The target is the transport protein particle 20 kDa subunit of Schizosaccharomyces pombe.

Target sequence, with residues cited without a prefix: MTAYAAIIGTKDNPVYELEMGPINEKLDRSLNSHLNQFIVHSSLDIVDQLQWTSNAFYMKTIDQFHEMYISAYVTPSNMRFMLLHQNQSADNIKLFFQELHELYIKTLMSPFYQPNQPIRSQAFDLKVRSIARRYL

Starting antibody Fv, numbered sequentially along its heavy (H:) and light (L:) chains: VH: QVQLVQSGAEVKKPGASVKVSCKGSGYTLTGPYIHWVRQAPGQRLEWIGEISLHNGNARYNQKFKGRVTLTVDISASTAYMELSSLRSEDTAVYYCARSLHVGRYFNIWGQGTLVTVSS VL: DVVMTQSPLSLPVTPGEPASISCRSSQSLLYPYGFNFLNWYLQKPGQSPQLLIYGALLRASGVPDRFSGSGSGTDFTLKISRVEAEDVGVYYCMQSLQLPRTFGQGTKVEIK

Computed backbone of the complex, before any changes:
Amino acid sequence: MTAYAAIIGTKDNPVYELEMGPINEKLDRSLNSHLNQFIVHSSLDIVDQLQWTSNAFYMKTIDQFHEMYISAYVTPSNMRFMLLHQNQSADNIKLFFQELHELYIKTLMSPFYQPNQPIRSQAFDLKVRSIARRYL
Amino acid sequence: QVQLVQSGAEVKKPGASVKVSCKGSGYTLTGPYIHWVRQAPGQRLEWIGEISLHNGNARYNQKFKGRVTLTVDISASTAYMELSSLRSEDTAVYYCARSLHVGRYFNIWGQGTLVTVSS
Amino acid sequence: DVVMTQSPLSLPVTPGEPASISCRSSQSLLYPYGFNFLNWYLQKPGQSPQLLIYGALLRASGVPDRFSGSGSGTDFTLKISRVEAEDVGVYYCMQSLQLPRTFGQGTKVEIK
Repeated sequence: MTAYAAIIGTKDNPVYELEMGPINEKLDRSLNSHLNQFIVHSSLDIVDQLQWTSNAFYMKTIDQFHEMYISAYVTPSNMRFMLLHQNQSADNIKLFFQELHELYIKTLMSPFYQPNQPIRSQAFDLKVRSIARRYL
Repeated sequence: QVQLVQSGAEVKKPGASVKVSCKGSGYTLTGPYIHWVRQAPGQRLEWIGEISLHNGNARYNQKFKGRVTLTVDISASTAYMELSSLRSEDTAVYYCARSLHVGRYFNIWGQGTLVTVSS
Repeated sequence: DVVMTQSPLSLPVTPGEPASISCRSSQSLLYPYGFNFLNWYLQKPGQSPQLLIYGALLRASGVPDRFSGSGSGTDFTLKISRVEAEDVGVYYCMQSLQLPRTFGQGTKVEIK
């Protein structure tokens, strides 16, 4: 399974990143090391534009780059959850985002976590990987 | 599969207007842009402008601002380019092309529409 | 406007031999994370342009691997490792970082 997930803070900063397998194997090369970041960063313009036209958190697939699809989910606090995938089921992606959101909210409830800061918890990472394996 | 089919060739007199259509099939309505590009005989490709199929916002090459209008009819999956106050130097093949937002590359092109401006 | 300059403007080739086309921009096309907004198109005789390379380096779907792109910033190159008869036509570079989007003059590739 190949996917890249990111949680993007309100200052367009990455808070969490996860790569499961090489996303762009067909693109060959060292450029792949930053391509996921470029795709996500460039897509934020679309996400911000679309949230003004919809009440839904899950925005479905918002764009495509080469053979990868870009899906987004925006929380009430304007955190952006981004997923690069190989055209996974929309229902499964929605469930992935919903469980990721619940996990993120639990992280916010910790008095030791400051919002908009990187999430470096190994426990968080293992839980996100488990959610991803379940739905993606 | 996504295709762009343009309206047929046009012959116009100087001072007239022309409206070229670009109809998409297999197309989702969200995210993509339609670009308009022209090519006069023996000349390079020249970008005219782009329109968002999501919100209808258009951005123009300043060279054509004031003479060109880009519109879209979402329900008909059709984009339009209207060029007014035609001159002989507007004789060209006019292409529509689709781009996605990320990467900004024109991956699907219409077949082209010849517009001839002559007295 | 960003000026795109191609070299050569005419390129007669022998089938089976390599070919190389240069494109230079008047401003950097480099975007954060190492992406360059530089595309290559081929317009075969009597046809619409078709995308070959985007992001300076990335082959479009269905494009043979004999086509490759390289470069960054202001200097870019399209290479064809072994030219085939169906590769004739006019090759254009295009920048999509700035408005207006701008094309090079074109390089006409033909069999000699």

All structures and effects here come from computational prediction and assessment of the interface, not from measurement.

The first variant combines V to E at position H:102, Y to S at L:31 and Y to W at L:33, and computed binding falls steeply. Originally, H:V102 sits among target F38, I39, S42, S43 and F65, while both tyrosines meet F38 and H41. The altered antibody cannot be placed reliably. Burying a charge in a largely hydrophobic site is a plausible cause, but the three effects cannot be separated.

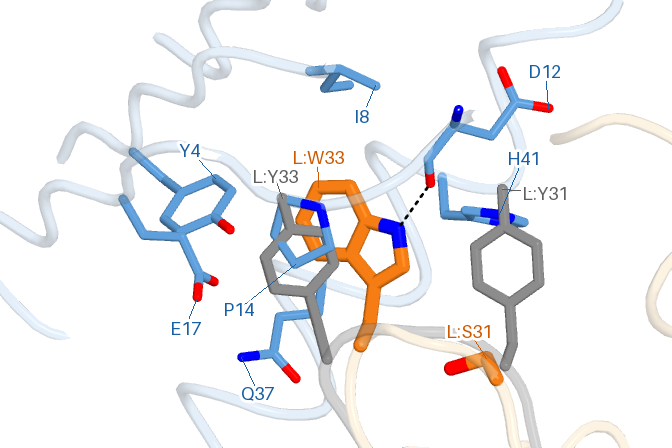
Y to W at L:33 and Y to S at L:31, with the old binder overlaid on the new pose, old side chains gray, new ones orange and target residues, including Q37 and H41, blue. In every panel, a dashed line is a polar contact in that particular model; the text goes by what most predictions agree on, which may be fewer bonds.

Replacing H with L at position H:101 underperforms the starting design in silico. The histidine rests against target I46 and hydrogen-bonds to the backbone of S42. Leucine's side chain cannot form that bond, which may be why no dependable binding arrangement emerges.

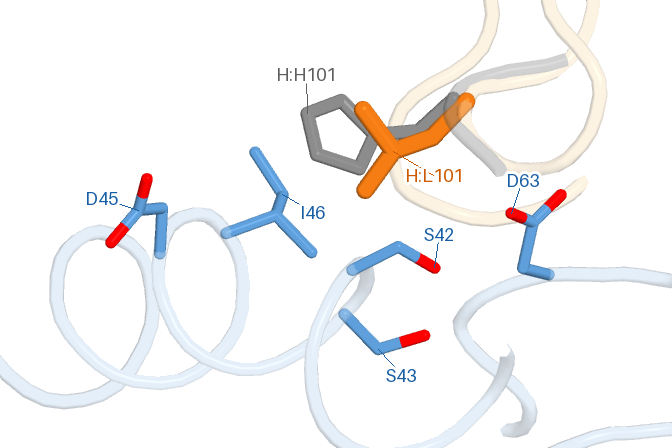
H to L at H:101, with target S42, I46 and D63.

With P to K at position L:32, the modelled interaction gets stronger, and this variant becomes the incumbent. Proline only grazes target F38, and lysine only grazes F38 and H41, but nearby L:F35 gains contact with target L35. The benefit may therefore come from an adjustment of the loop.

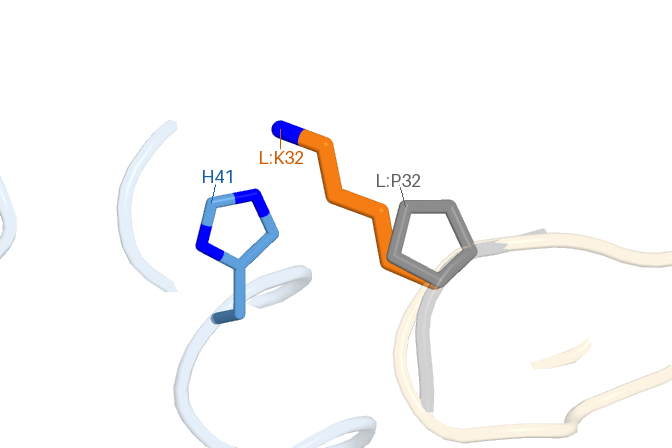
P to K at L:32, with target H41.

Changing L to T at position H:100 leaves computed binding about level, so the incumbent stays. Leucine lies against target Q64, whereas the shorter threonine just brushes D63 and Q64. New contacts elsewhere, with D45, I46 and D63, may compensate.

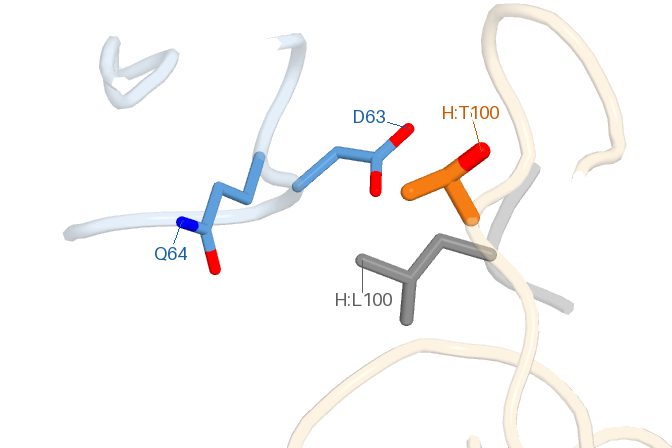
L to T at H:100, with target D63 and Q64.

The replacement of Y by I at position L:31 is expected to hurt badly. Tyrosine leans on target F38, and with isoleucine the antibody's placement becomes uncertain. A branched aliphatic side chain seems a poor substitute for a flat ring here.

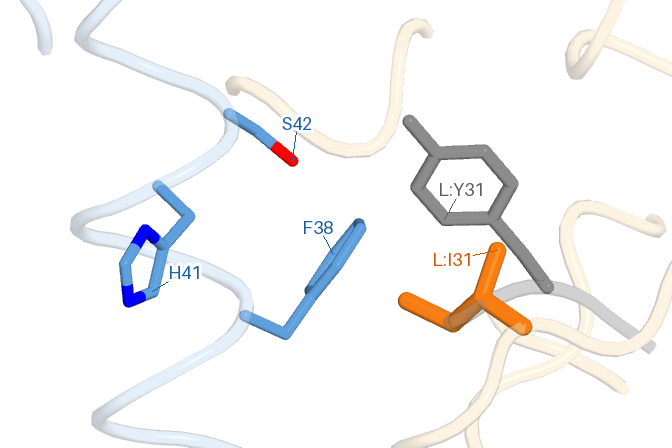
Y to I at L:31, with target F38, H41 and S42.

L to S at position L:58 weakens the modelled interaction. Leucine covers target L35 and F65, while serine makes only glancing contact with D28 and L31. L:F35 also loses F65, suggesting that a small polar residue leaves this hydrophobic patch poorly covered.

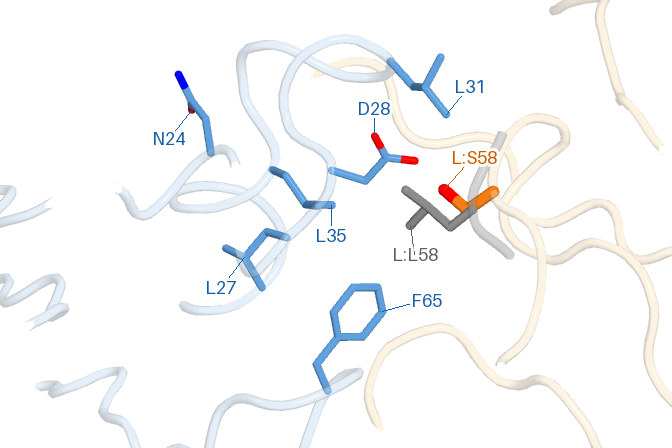
L to S at L:58, with target D28, L31, L35 and F65.

When K changes to H at position L:32, computed binding goes down. Both residues only skim target F38 and H41, so the contacts do not explain the preference for lysine.

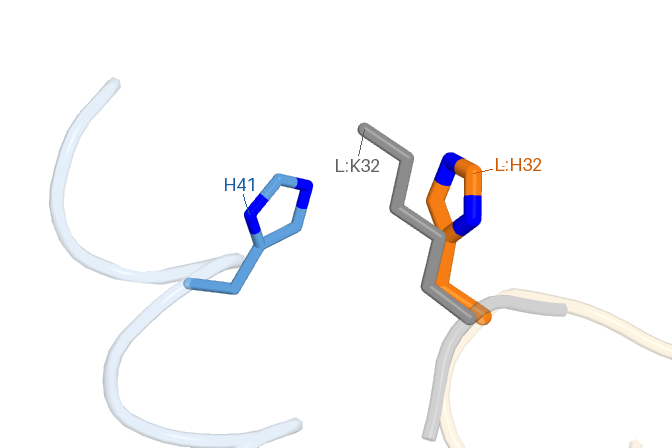
K to H at L:32, with target H41.

A variant with N to D at position H:107 underperforms in silico. Neither residue consistently reaches the target. However, H:V102 loses S42, and L:F35 and L:L58 lose F65, even as H:H54 gains I62 and H:L100 gains F65. The added charge may shift the interface indirectly.

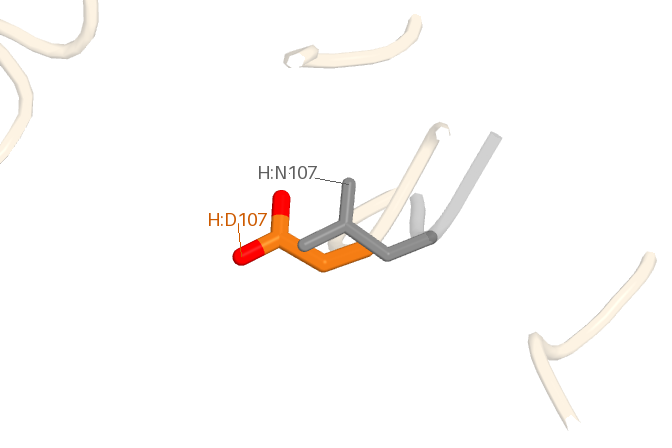
N to D at H:107, with no target residue near enough to draw.

L to V at position L:58 is expected to hurt. Valine meets target L27 in place of leucine's partners, L35 and F65. Taken with the serine result, this suggests that the position needs leucine's reach as well as a hydrophobic surface.

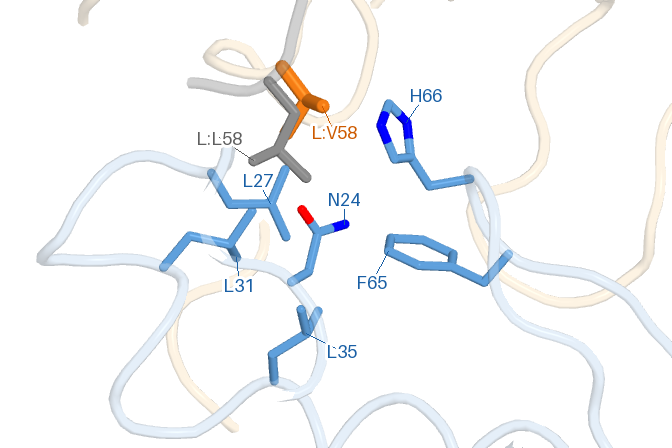
L to V at L:58, with target L27, L35 and F65.

After F to Y at position L:35, computed binding goes up slightly, and the replacement is carried forward. Both rings contact target L35, F38 and F65. Tyrosine preserves this aromatic packing, but no new contact accounts for its small advantage.

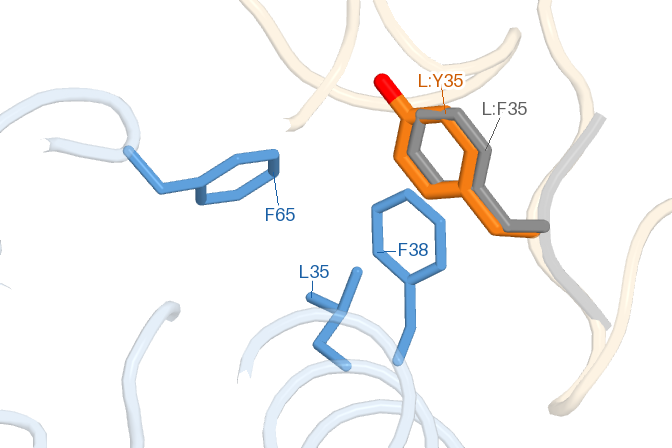
F to Y at L:35, with target L35, F38 and F65.

Exchanging T for E at position H:30 makes little difference in silico and is not kept. Threonine lightly touches target T61 and I62, and glutamate is similarly loose against L50 and I62. With so little burial, the charge can probably stay in water.

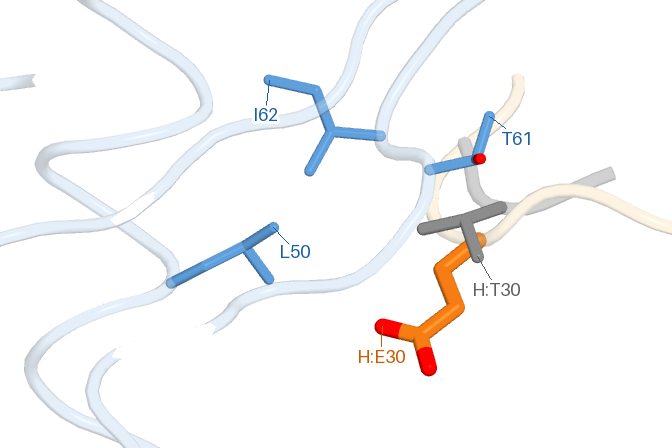
T to E at H:30, with target L50, T61 and I62.

The next variant joins P to A at position H:32, S to N at H:52 and L to N at H:100. It outperforms the incumbent in silico, and all three replacements are kept. H:N100 trades leucine's packing against target Q64 for a hydrogen bond to its backbone, a role well suited to an amide. The other two positions have no persistent target contact before or after, yet H:L29 now meets I62 and D63, and H:T30 meets I46. Removing proline may let that loop settle closer, though no single replacement can be credited.

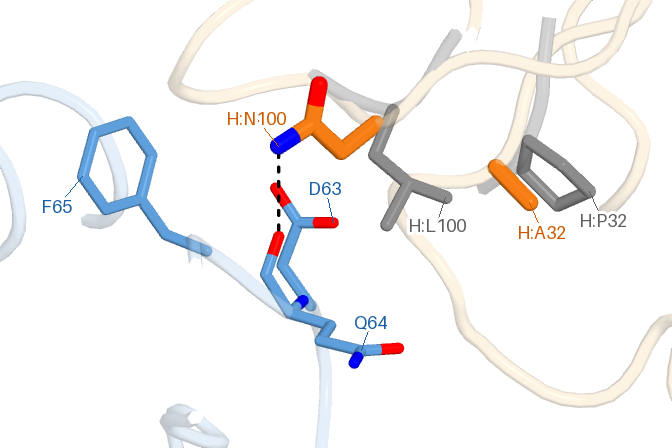
L to N at H:100 and P to A at H:32, with target D63, Q64 and F65.

With Q to E at position L:98, the modelled interaction is essentially unchanged, and glutamine stays. Neither side chain holds a target contact. Shifts elsewhere, including loss of the salt bridge between L:D65 and target K26, have little net effect.

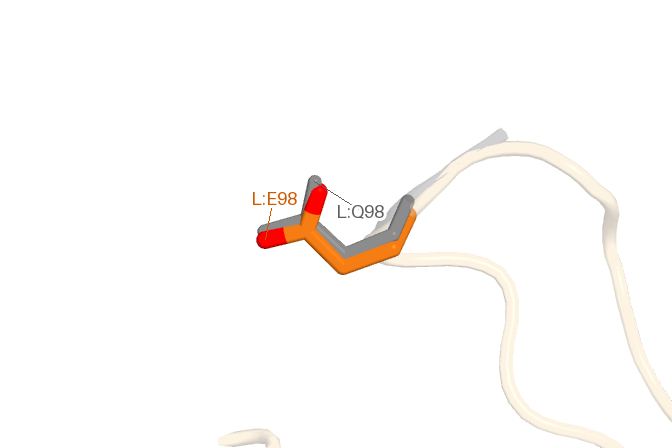
Q to E at L:98, with no target residue in drawing range.

Reverting Y to F at position L:35 lowers computed binding. The ring still meets target L35, F38 and F65, but among other shifts, L:L58 loses L35 and H:L29 loses D63. Tyrosine is thus preferred in two backgrounds, although the hydroxyl's role remains unclear.

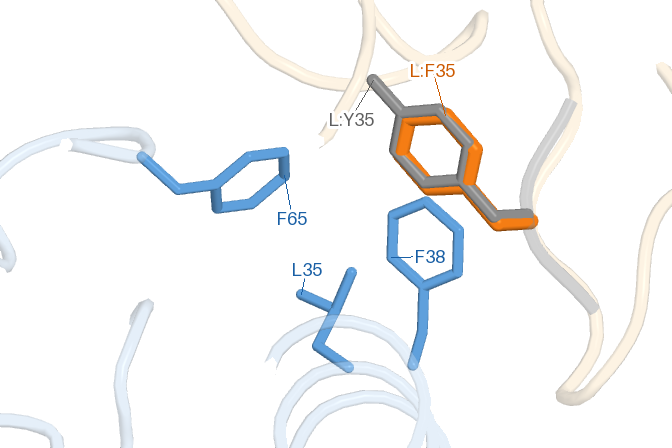
Y to F at L:35, with target L35, F38 and F65.

Together, T to M at position H:30, H to Y at H:54 and Y to L at L:35 make the modelled interaction much weaker. Methionine keeps target L50 and the backbone hydrogen bond with I62, but loses threonine's packing against I46 and I62. H:Y54 settles against L50, which histidine only brushed. L:L35 retains target L35 and F38 but gives up F65. Thinner packing on two patches may explain the combined loss.

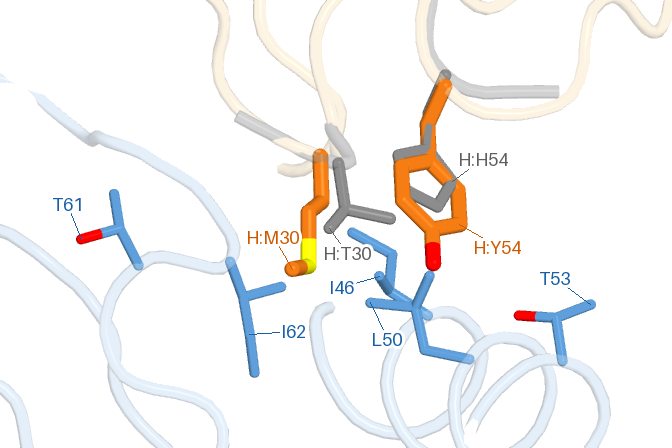
T to M at H:30 and H to Y at H:54, with target I46, L50 and I62.

Y to T at framework position L:54 is expected to be roughly neutral and is not adopted. Threonine loses tyrosine's contact with target F65 but still touches and hydrogen-bonds to H66. H:Y105 and L:L58 gain packing against H66, perhaps making up for the missing ring.

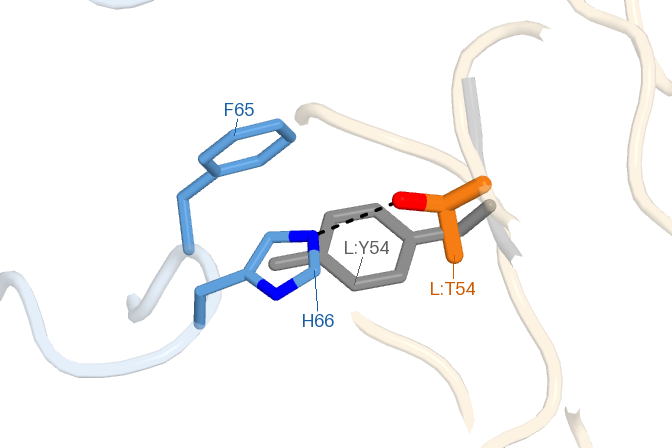
Y to T at L:54, with target F65 and H66.

Combining G to I at position H:103, Y to S at L:33 and R to D at L:59 sends computed binding sharply down. In the incumbent, the glycine skims target F65, the tyrosine spans H34, Q37, F38 and H41, and the arginine lies near the likewise positive K26. The variant has no trustworthy placement. Crowding at H:103 or loss of the ring could outweigh any relief of charge repulsion.

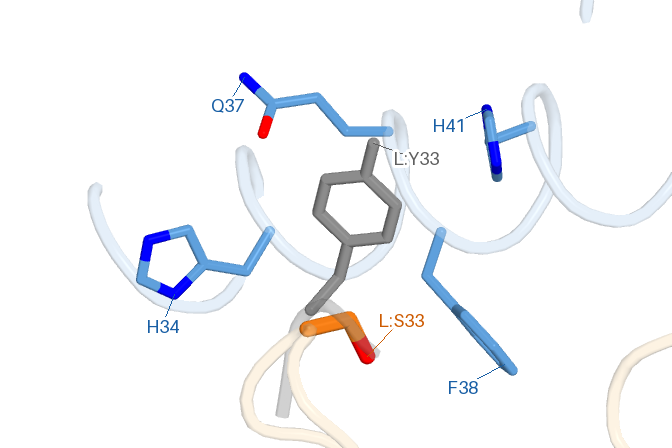
Y to S at L:33, with target H34, Q37, F38 and H41.

A variant carrying T to L at position H:30, H to N at H:101 and R to Y at L:59 underperforms in silico. H:L30 keeps target L50 and I62 but loses I46 and the backbone bond with I62. H:N101 keeps I46 and its backbone bond to D63, but lacks histidine's bond to S42. L:Y59 removes the positive charge near K26 while scarcely reaching K26 and H66. The lost hydrogen bonds may be the larger influence.

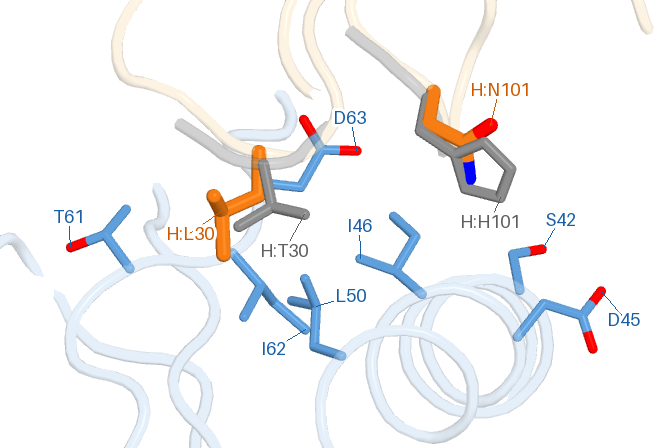
T to L at H:30 and H to N at H:101, with target S42, I46, L50, I62 and D63.

The best design overall carries P to A at H:32, S to N at H:52, L to N at H:100, P to K at L:32 and F to Y at L:35. It far outperforms the starting antibody in silico, and its interface is predicted with confidence.

Final sequence: VH: QVQLVQSGAEVKKPGASVKVSCKGSGYTLTGAYIHWVRQAPGQRLEWIGEINLHNGNARYNQKFKGRVTLTVDISASTAYMELSSLRSEDTAVYYCARSNHVGRYFNIWGQGTLVTVSS VL: DVVMTQSPLSLPVTPGEPASISCRSSQSLLYKYGYNFLNWYLQKPGQSPQLLIYGALLRASGVPDRFSGSGSGTDFTLKISRVEAEDVGVYYCMQSLQLPRTFGQGTKVEIK

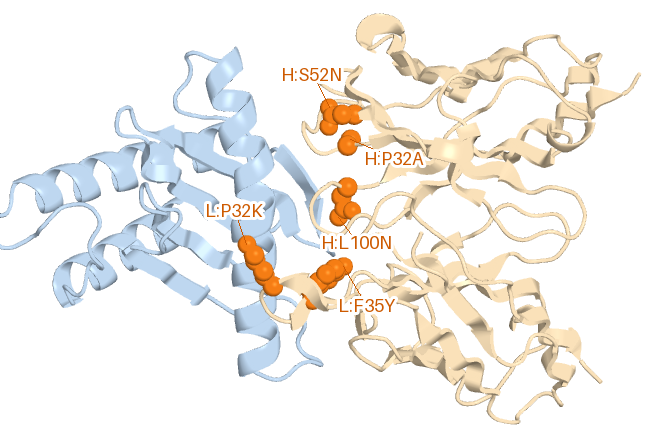
The final complex, with the target pale blue, the binder pale orange and side chains that differ from the start as orange spheres.

Against this target, the predictions favor aromatic and hydrophobic cover over L35, F38 and F65: tyrosines at L:31, L:33 and L:35, leucine at L:58 and valine at H:102. Single replacements support the choices at L:31, L:35 and L:58, while the others rest on contacts and combined variants. The predictions also favor hydrogen bonds to the target's backbone, from H:H101 to S42, H:N100 to Q64, H:Y105 to H66, and the main chain of H:T30 and H:G31 to I62. Lysine is preferred at L:32 despite its sparse contacts.

Replacements expected to hurt, and so best avoided, include removing the ring at L:31, shortening L:58, putting leucine at H:101 and introducing aspartate at H:107. Charge at H:102, bulk at H:103 and a small residue at L:33 are also suspect, though each appears only alongside other changes.